# Nanobody substitutions against small nuclear ribonucleoprotein E

The target is the eukaryotic small nuclear ribonucleoprotein E: MSSHKATGKKSMLPPINLIFKYLQQQSPVTIWLYEQTQSRIQGKIRGFDEFMNIVIDDAVEISTKDGSKEELGRILLKGDNITLISSLDV

The starting nanobody, numbered sequentially rather than by an antibody scheme: QVQLVQSGGGLVQAGGSLRLSCAASVRISDILFMGWYRQAPGKQRELVADISSTGLTIYADSGKGRFTISRDNAKNTVYLQMNRLKPEDTAVYYCHAQLDNSRRDRAWGQGTQVTVSS

Predicted complex (target, then binder):
């Protein structure tokens, strides 16, 4: 029996070097959260640790239902709640 | 429900040092993210330093190299050591904490005046 069942999330996290690049360039990112598919977080990565806990600056939560936005400021997101990080295209 | 009690501020001459303390009513090892903001008269509140439960530290450029954030889990206290203080460091310093992964729940301390005279 696999011992990794507790973290059986589908990992779409980019390589650590890409996360570091986003941080250095202050590139806007979109962050998708585990089991919270009705919203996403947009902001800039300010720091992260070996557990992929990530500090997001200028964070905005955006509803996928109606596009409404809530400004959150600086937040920390725990790595085990993150399913995907991508650059914000446009 | 989390209460943050600040201490350690005051008046100091330029070039001096102060240590700010922020004591929490719960174990700080269970708090995700803690740190300080400051607000000078006529200016926007700005981040000074943050520390996570895993020890990740982030410093604003204005205090980098002069300020050190640390934590003492046994005393449930986070510290900001401020060295080589300048008159532009004069502000009210506010401790803050992010209590869980809800993104909206924050605790704030009462504020501590720091005044640096030349």
């Amino acid at each position: 029996m696999s011992s990794h069942k507790a973290t059986g999330k589908k990992s779409m996290l980019p390589p650590i070097n890409l996360i570091f690049k986003y941080l250095q360039q202050q590139s806007p990112v979109t962050i998708w959260l585990y089991e919270q598919t009705q919203s996403r977080i947009q902001g800039k990565i300010r720091g992260f640790d070996e557990f992929m806990n990530i500090v997001i600056d200028d964070a905005v939560e955006i509803s996928t239902k109606d596009g409404s936005k809530e400004e959150l400021g600086r937040i920390l997101l725990k790595g085990d709640n993150i399913t995907l990080i991508s650059s914000l295209d446009v | 429900q989390v209460q943050l009690v600040q201490s350690g501020g005051g008046l100091v001459q330029a070039g001096g040092s102060l240590r700010l303390s922020c004591a929490a009513s719960v174990r700080i090892s269970d708090i995700l993210f803690m740190g300080w903001y400051r607000q000078a008269p006529g200016k926007q509140r700005e981040l000074v330093a943050d520390i996570s439960s895993t020890g990740l530290t982030i410093y604003a450029d204005s205090g980098k190299g002069r300020f050190t954030i640390s934590r003492d889990n046994a005393k449930n206290t986070v510290y900001l050591q401020m060295n080589r203080l300048k008159p532009e460091d004069t502000a009210v310093y506010y401790c803050h904490a992010q209590l869980d992964n809800s993104r909206r729940d924050r605790a704030w301390g009462q504020g501590t005046q720091v005044t640096v005279s030349s």

All structures and binding effects here are computed predictions that experiments would still have to confirm.

## Trial 1

The starting design is the first template, and the substitution is Arg104→Asp in its CDR3. The arginine forms salt bridges with the target's Glu61 and Glu70.

The variant comes out about level in the prediction and is not kept. Asp104 finds no lasting partner and the nanobody shifts, losing some contacts and gaining others, such as its Phe33 against target Ile75. The rearrangement may offset the lost salt bridges.

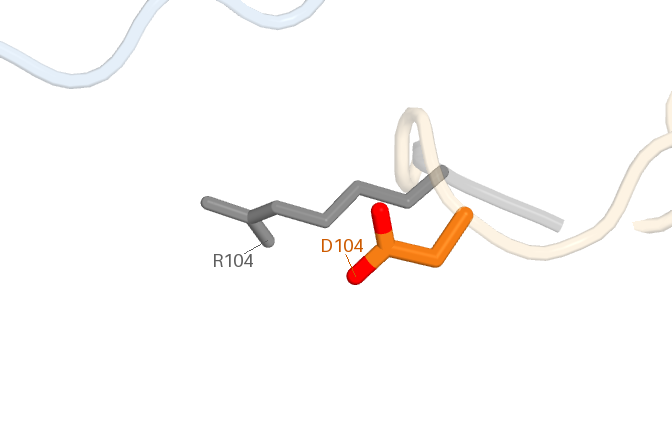
Arg104→Asp, with the old binder laid onto the new pose, the old side chain gray and the new one orange; target residues, blue in these close-ups, are too distant to be drawn. Each close-up shows one of several predicted models, with close polar atoms joined by dashes; the text goes by what most predictions agree on, which may be fewer bonds.

## Trial 2

Asn101→Asp puts a negative charge on a CDR3 residue that only grazes the target's Lys78 and Asn81.

The prediction is essentially unchanged, so the template stays. Asp101 rests against Lys78 and hydrogen-bonds to Asn81, but these polar contacts may do little more than repay the cost of stripping water from a carboxylate.

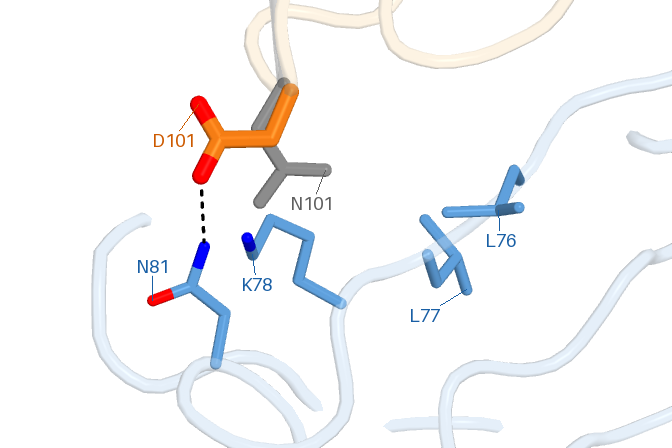
Asn101→Asp with target residues Leu76, Leu77, Lys78 and Asn81.

## Trial 3

In CDR1, Leu32→Val shortens a side chain that lies against target Lys78.

This variant comes out ahead in the prediction and becomes the template. The pose shifts, and Val32 now sits on target Leu76. The nanobody's Ser52 also reaches Leu76, its Phe33 gains Ile75, and its Thr54 trades Asp49 and Phe51 for Lys78, while framework Leu47 leaves target Arg74. The smaller side chain probably lets the loops settle around the hydrophobic Ile75 and Leu76.

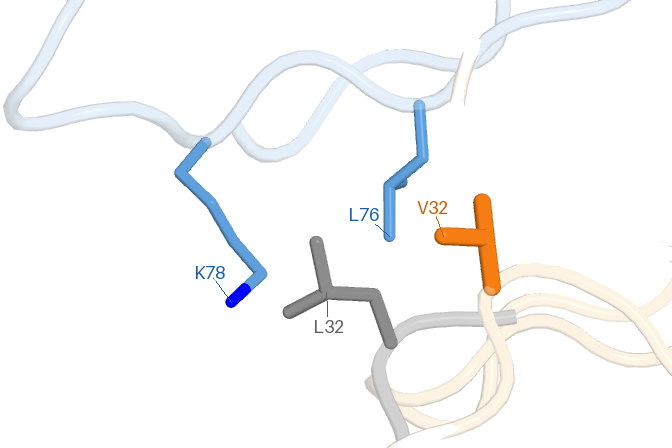
Leu32→Val with target residues Leu76 and Lys78.

## Trial 4

Ser52→Ala removes the hydroxyl from the CDR2 residue that now touches target Leu76.

Alanine comes out ahead in the prediction and is carried forward. It keeps the Leu76 contact, although the nanobody's Leu56 loses touch with target Asn53. A leucine side chain offers a hydroxyl no hydrogen bond, so a plain methyl group is likely the better neighbour.

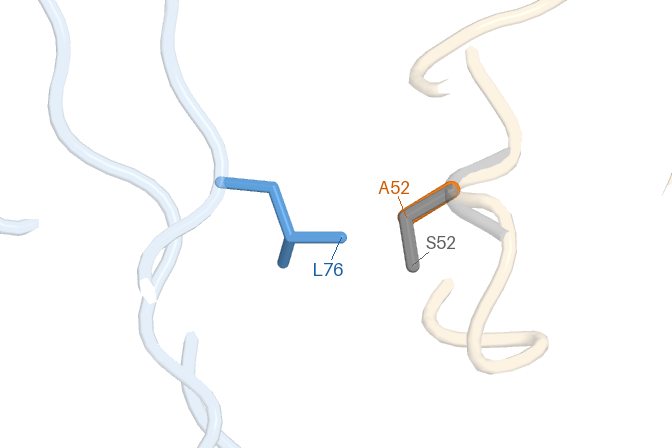
Ser52→Ala with target Leu76.

## Trial 5

Ser102→Thr adds a methyl group in CDR3, where the serine just brushes target Leu72.

The two designs come out level in the prediction, and serine stays. Threonine is no more engaged with Leu72, and a new contact between the nanobody's Thr54 and target Leu76 brings no clear gain. Position 102 seems too peripheral for so small a change to matter.

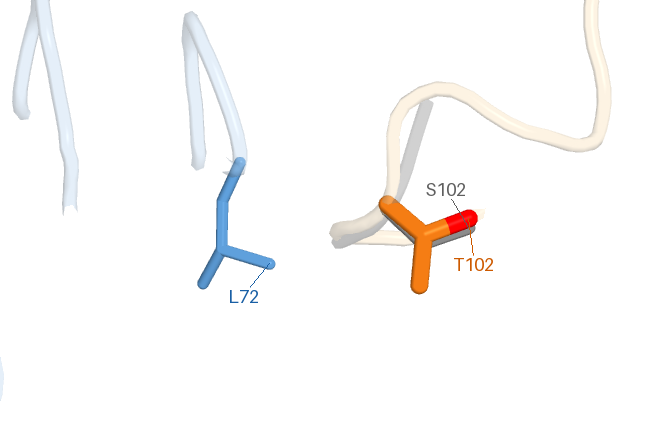
Ser102→Thr with target Leu72.

## Trial 6

Next is Asn101→Tyr. In the current template this CDR3 asparagine lies against target Ile75 and hydrogen-bonds to the backbone of Leu76.

The variant comes out far behind in the prediction and is dropped. It has no reliable pose, so its contacts cannot be read. A phenol ring is probably too large for a spot where a short amide reaches the edge of the target's strand.

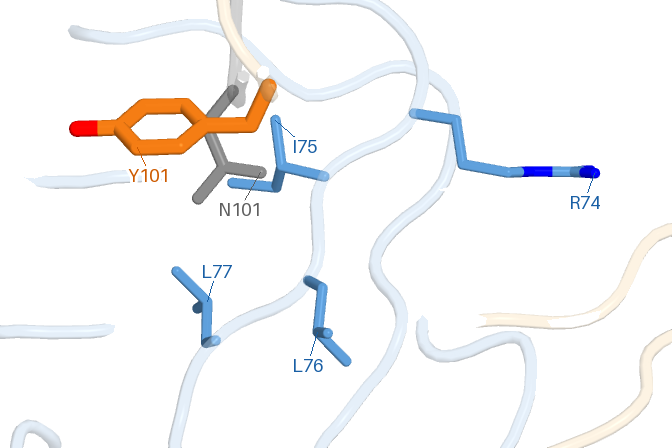
Asn101→Tyr with target residues Arg74, Ile75, Leu76 and Leu77.

## Trial 7

Phe33→Gly in CDR1, Ser53→Lys in CDR2 and Asn101→Asp in CDR3 are made together. Phe33 covers the target's Val55, Arg74, Ile75 and Leu76, Ser53 skims its Leu76 and Lys78, and Asn101 holds Ile75 and the Leu76 backbone.

Together they come out far behind in the prediction, with no dependable placement, and none is kept. Losing the ring could leave a cavity, and the new lysine could repel target Lys78. Asp101 was neutral earlier, but in a different pose, so no single substitution can be blamed or cleared.

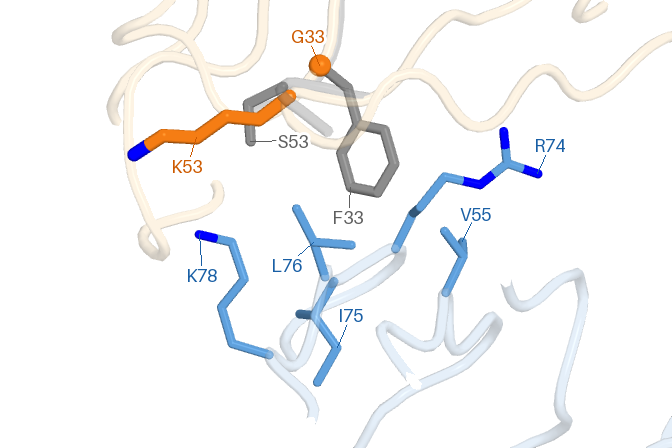
Phe33→Gly and Ser53→Lys, laid onto the template's pose, with target residues Val55, Arg74, Ile75, Leu76 and Lys78.

## Trial 8

This trial combines Tyr59→Thr in CDR2 with Ser102→Pro and Arg103→Leu in CDR3. Tyr59 makes a backbone hydrogen bond to target Arg46, and Ser102 hardly meets target Leu72. Arg103 lies along the target's Glu71 and Leu72, forming a salt bridge with the glutamate.

The prediction puts the combination far behind, and the template stands. No convincing pose emerges. Leucine cannot make the salt bridge and proline may distort the loop, but these effects cannot be separated here.

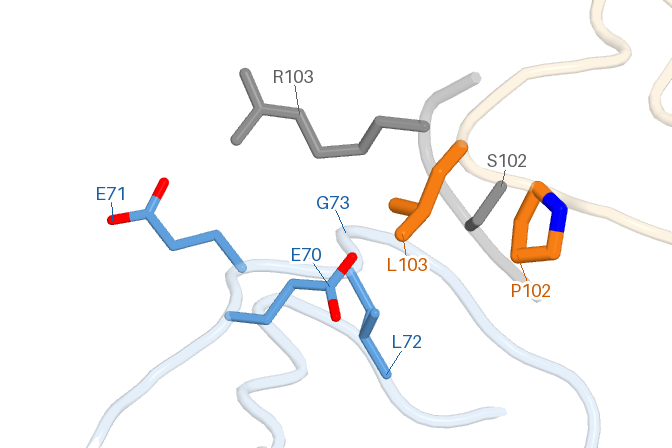
Arg103→Leu and Ser102→Pro, laid onto the template's pose, with target residues Glu70, Glu71, Leu72 and Gly73.

## Trial 9

Phe33→Arg in CDR1 accompanies Ser53→Pro and Leu56→Ile in CDR2. Phe33 sits on the target patch that includes Val55 and Arg74, Ser53 is at the fringe of Leu76 and Lys78, and Leu56 rests on the target's Gly47, Phe48, Asp49 and Val55.

The variant comes out far behind in the prediction and is set aside, again without a trustworthy pose. An arginine on a largely nonpolar surface beside target Arg74 is a plausible cause, as is a proline constraining CDR2, though neither is tested alone.

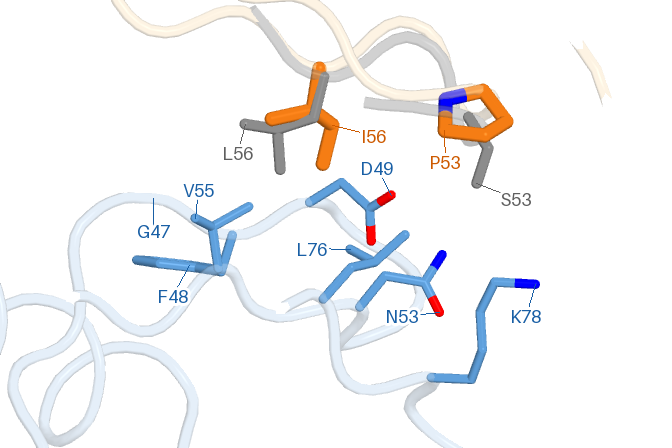
Leu56→Ile and Ser53→Pro, laid onto the template's pose, with target residues Gly47, Phe48, Asp49, Asn53, Val55, Leu76 and Lys78.

## Trial 10

Here Phe33→Leu in CDR1 joins Asp50→Thr and Leu56→Trp in CDR2. Asp50 forms a salt bridge with target Arg74, which Phe33 also touches, and Leu56 lies over the target's Gly47 to Asp49 and Val55.

In the prediction this set comes out far behind, and it is discarded. The nanobody cannot be placed with confidence. Arg74 loses both a counter-charge and an aromatic neighbour, and tryptophan may crowd the strand around Gly47; any of these could contribute.

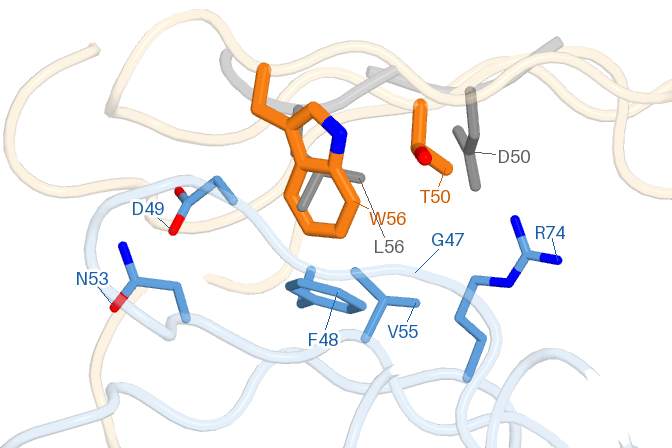
Leu56→Trp and Asp50→Thr with target residues Gly47, Phe48, Asp49, Asn53, Val55 and Arg74.

## Trial 11

Leu56→Ile in CDR2 is combined with Arg103→Lys and Asp105→Asn in CDR3. Leu56 contacts the target's Gly47, Phe48, Asp49 and Val55, Arg103 pairs with its Glu71 and touches Leu72, and Asp105 has no consistent partner.

The variant comes out ahead in the prediction, and all three substitutions enter the template. Ile56 keeps the leucine's contacts and adds target Asn53, while nearby Thr54 gains target Leu76. Lys103 preserves the salt bridge and packing, and Asn105 stays unengaged. Snugger CDR2 packing could explain the gain, as could less negative charge on a loop facing glutamates, but the credit belongs to the set.

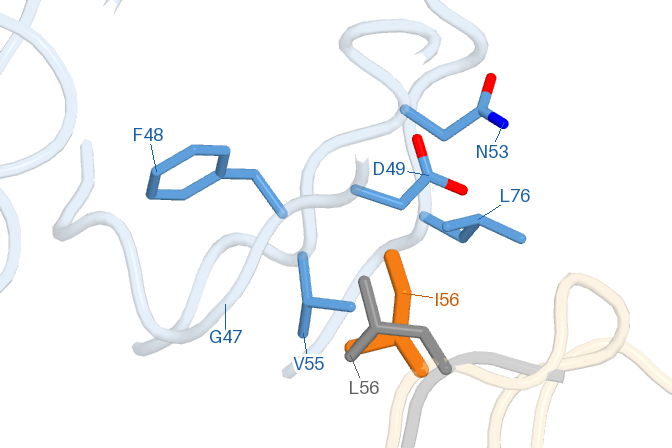
Leu56→Ile with target residues Gly47, Phe48, Asp49, Asn53, Val55 and Leu76.

## Trial 12

Ile58→Leu moves the branch point of a CDR2 side chain that lies against the target's Arg46, Val55 and Arg74.

Neither design comes out ahead in the prediction, so isoleucine remains. Leucine touches the same residues, although neighbouring Tyr59 loses its backbone hydrogen bond to target Arg46. Either shape appears able to cover the valine and the arginines' aliphatic stems.

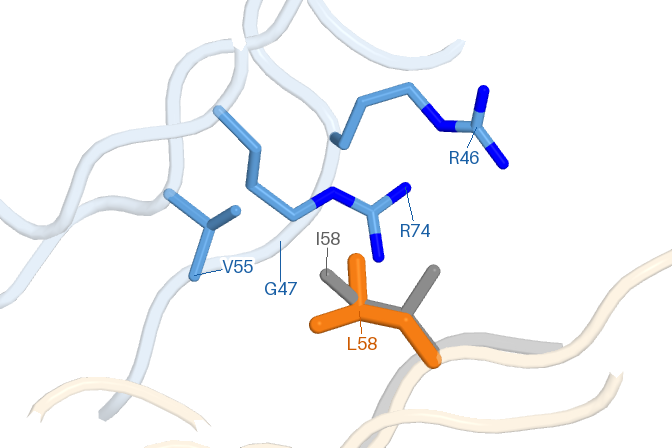
Ile58→Leu with target residues Arg46, Gly47, Val55 and Arg74.

## Trial 13

Tyr59→Glu replaces a ring with an acid at the CDR2 position whose backbone hydrogen-bonds to target Arg46.

The result is a tie in the prediction, and the template is retained. Glu59 makes the same backbone bond and no salt bridge, which suggests that the side chain plays little part in the interface.

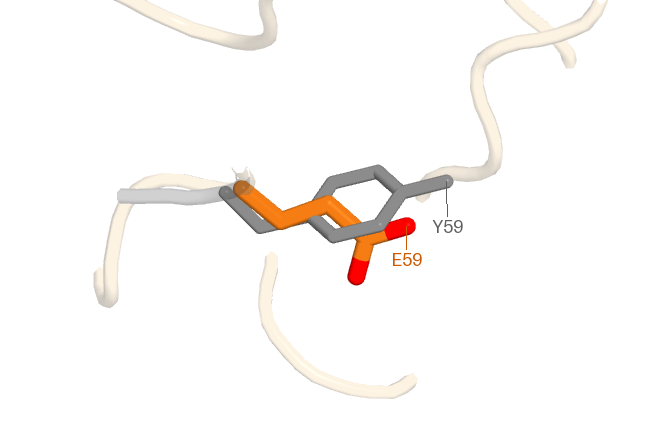
Tyr59→Glu, with no target residue close enough to be drawn.

## Trial 14

Phe33→Asp is made alone, at the CDR1 position that spans the target's Val55, Arg74, Ile75 and Leu76.

Aspartate comes out far behind in the prediction, leaving no credible pose, and is rejected. Although it could in principle pair with Arg74, a short charged group is probably a poor substitute for a broad nonpolar face on this patch.

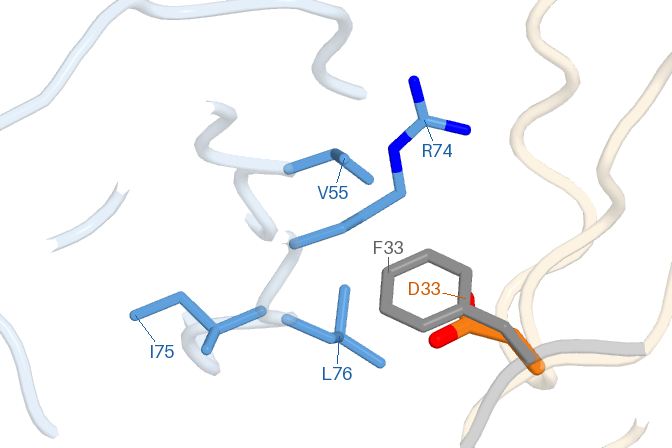
Phe33→Asp, laid onto the template's pose, with target residues Val55, Arg74, Ile75 and Leu76.

## Trial 15

Val32→Trp enlarges the CDR1 residue resting on target Leu76.

The prediction has tryptophan far behind, so valine stays. Trp32 still touches Leu76, and the contacts alone do not explain the drop. Since valine also outdid leucine, bulk here may keep the surrounding loops from seating well.

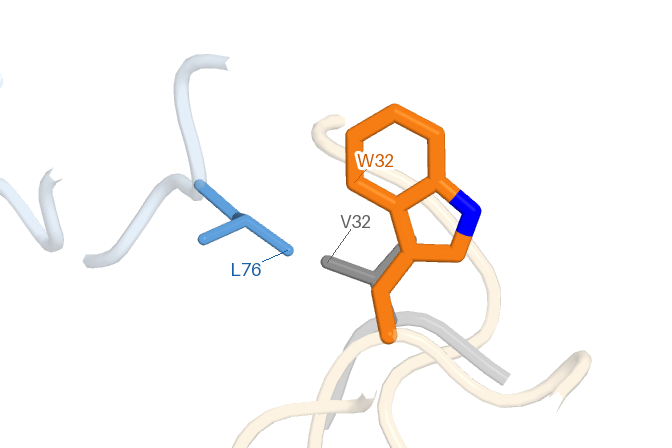
Val32→Trp with target Leu76.

## Trial 16

Thr54→Arg introduces a long, positive side chain in CDR2, where threonine nestles against the target's Asn53, Leu76 and Lys78.

This one comes out behind in the prediction and is not adopted. Arg54 gives up that packing and brings its charge close to Lys78, while the nanobody's Tyr59 loses its bond to target Arg46. Repulsion and poorer fit probably both contribute.

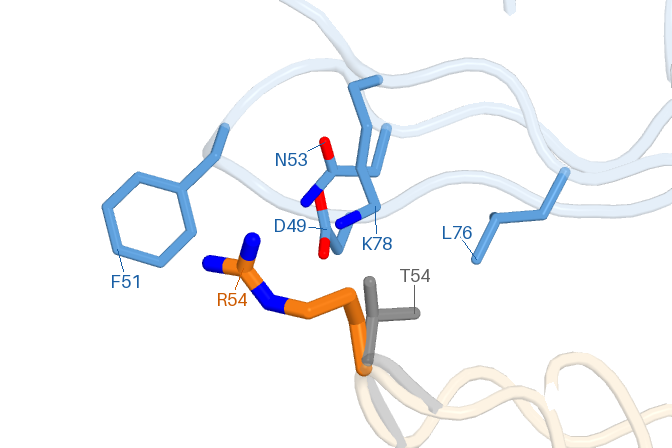
Thr54→Arg with target residues Asp49, Phe51, Asn53, Leu76 and Lys78.

## Trial 17

Phe33→Ser puts a small, uncharged polar residue in CDR1, in place of the ring on the target's Val55, Arg74, Ile75 and Leu76.

Serine comes out far behind in the prediction, with no reliable pose, and phenylalanine is retained. Because a neutral residue fares as poorly as aspartate, the likely common cause is loss of the ring's packing.

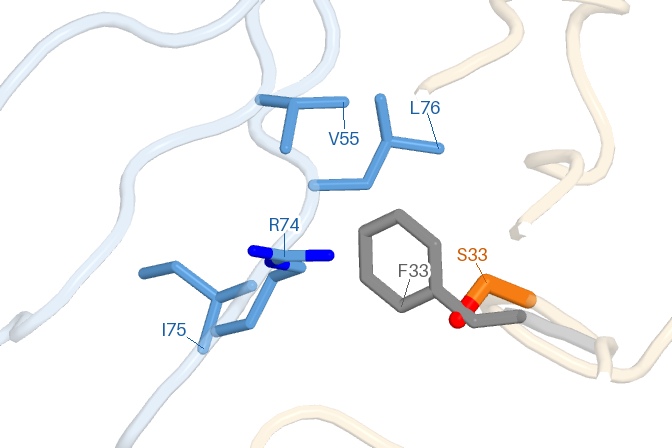
Phe33→Ser, laid onto the template's pose, with target residues Val55, Arg74, Ile75 and Leu76.

## Trial 18

Tyr59→Leu places an aliphatic side chain on the CDR2 residue that meets target Arg46 through its backbone.

It comes out even in the prediction, leaving the template unchanged. Leu59 keeps the hydrogen bond, as glutamate did, consistent with a main-chain contact largely indifferent to the side chain.

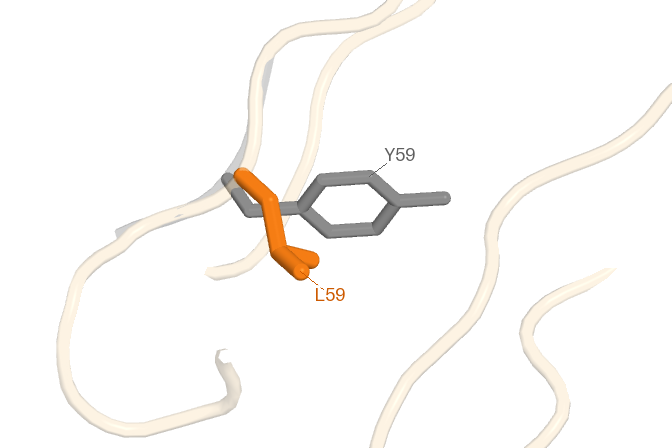
Tyr59→Leu, with no target residue close enough to be drawn.

## The final design and what the target wants

The best design is the template from trial 11, carrying Leu32→Val, Ser52→Ala, Leu56→Ile, Arg103→Lys and Asp105→Asn. It comes out far ahead of the start in the prediction, with a confidently modelled interface.

Its sequence is: QVQLVQSGGGLVQAGGSLRLSCAASVRISDIVFMGWYRQAPGKQRELVADIASTGITIYADSGKGRFTISRDNAKNTVYLQMNRLKPEDTAVYYCHAQLDNSKRNRAWGQGTQVTVSS

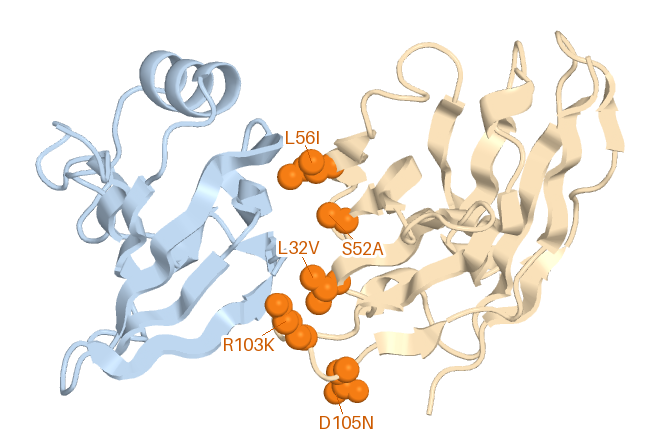
The whole final complex, with the target pale blue, the binder pale orange and the side chains that differ from the start as orange spheres.

The predictions favor close nonpolar packing on the target's strands around Val55, Arg74, Ile75 and Leu76. The nanobody's Phe33 covers this patch, and every variant lacking it falls far behind, although only aspartate and serine were tried alone and no other aromatic was tested. Around target Leu76, small side chains are preferred: valine at nanobody position 32, alanine at 52 and threonine at 54. Medium aliphatic residues suit positions 56 and 58, over target Val55 and the stretch from Arg46 to Asp49.

Polar contacts frame this core in the model. The nanobody's Asp50 pairs with target Arg74, and its Lys103 and Arg104 with target Glu71 and Glu70. Its Gln98 and Asn101 hydrogen-bond to the target backbone at Arg74 and Leu76. The worth of each salt bridge is less certain, since positions 50 and 103 changed only in combinations, and reversing the charge at 104 was neutral in the starting design. Position 59 accepts varied side chains, and 102 takes serine or threonine.

The predictions argue against removing the ring at nanobody position 33, putting bulky aromatics at 32 or 101, and placing a long positive side chain at 54 beside the target's Lys78.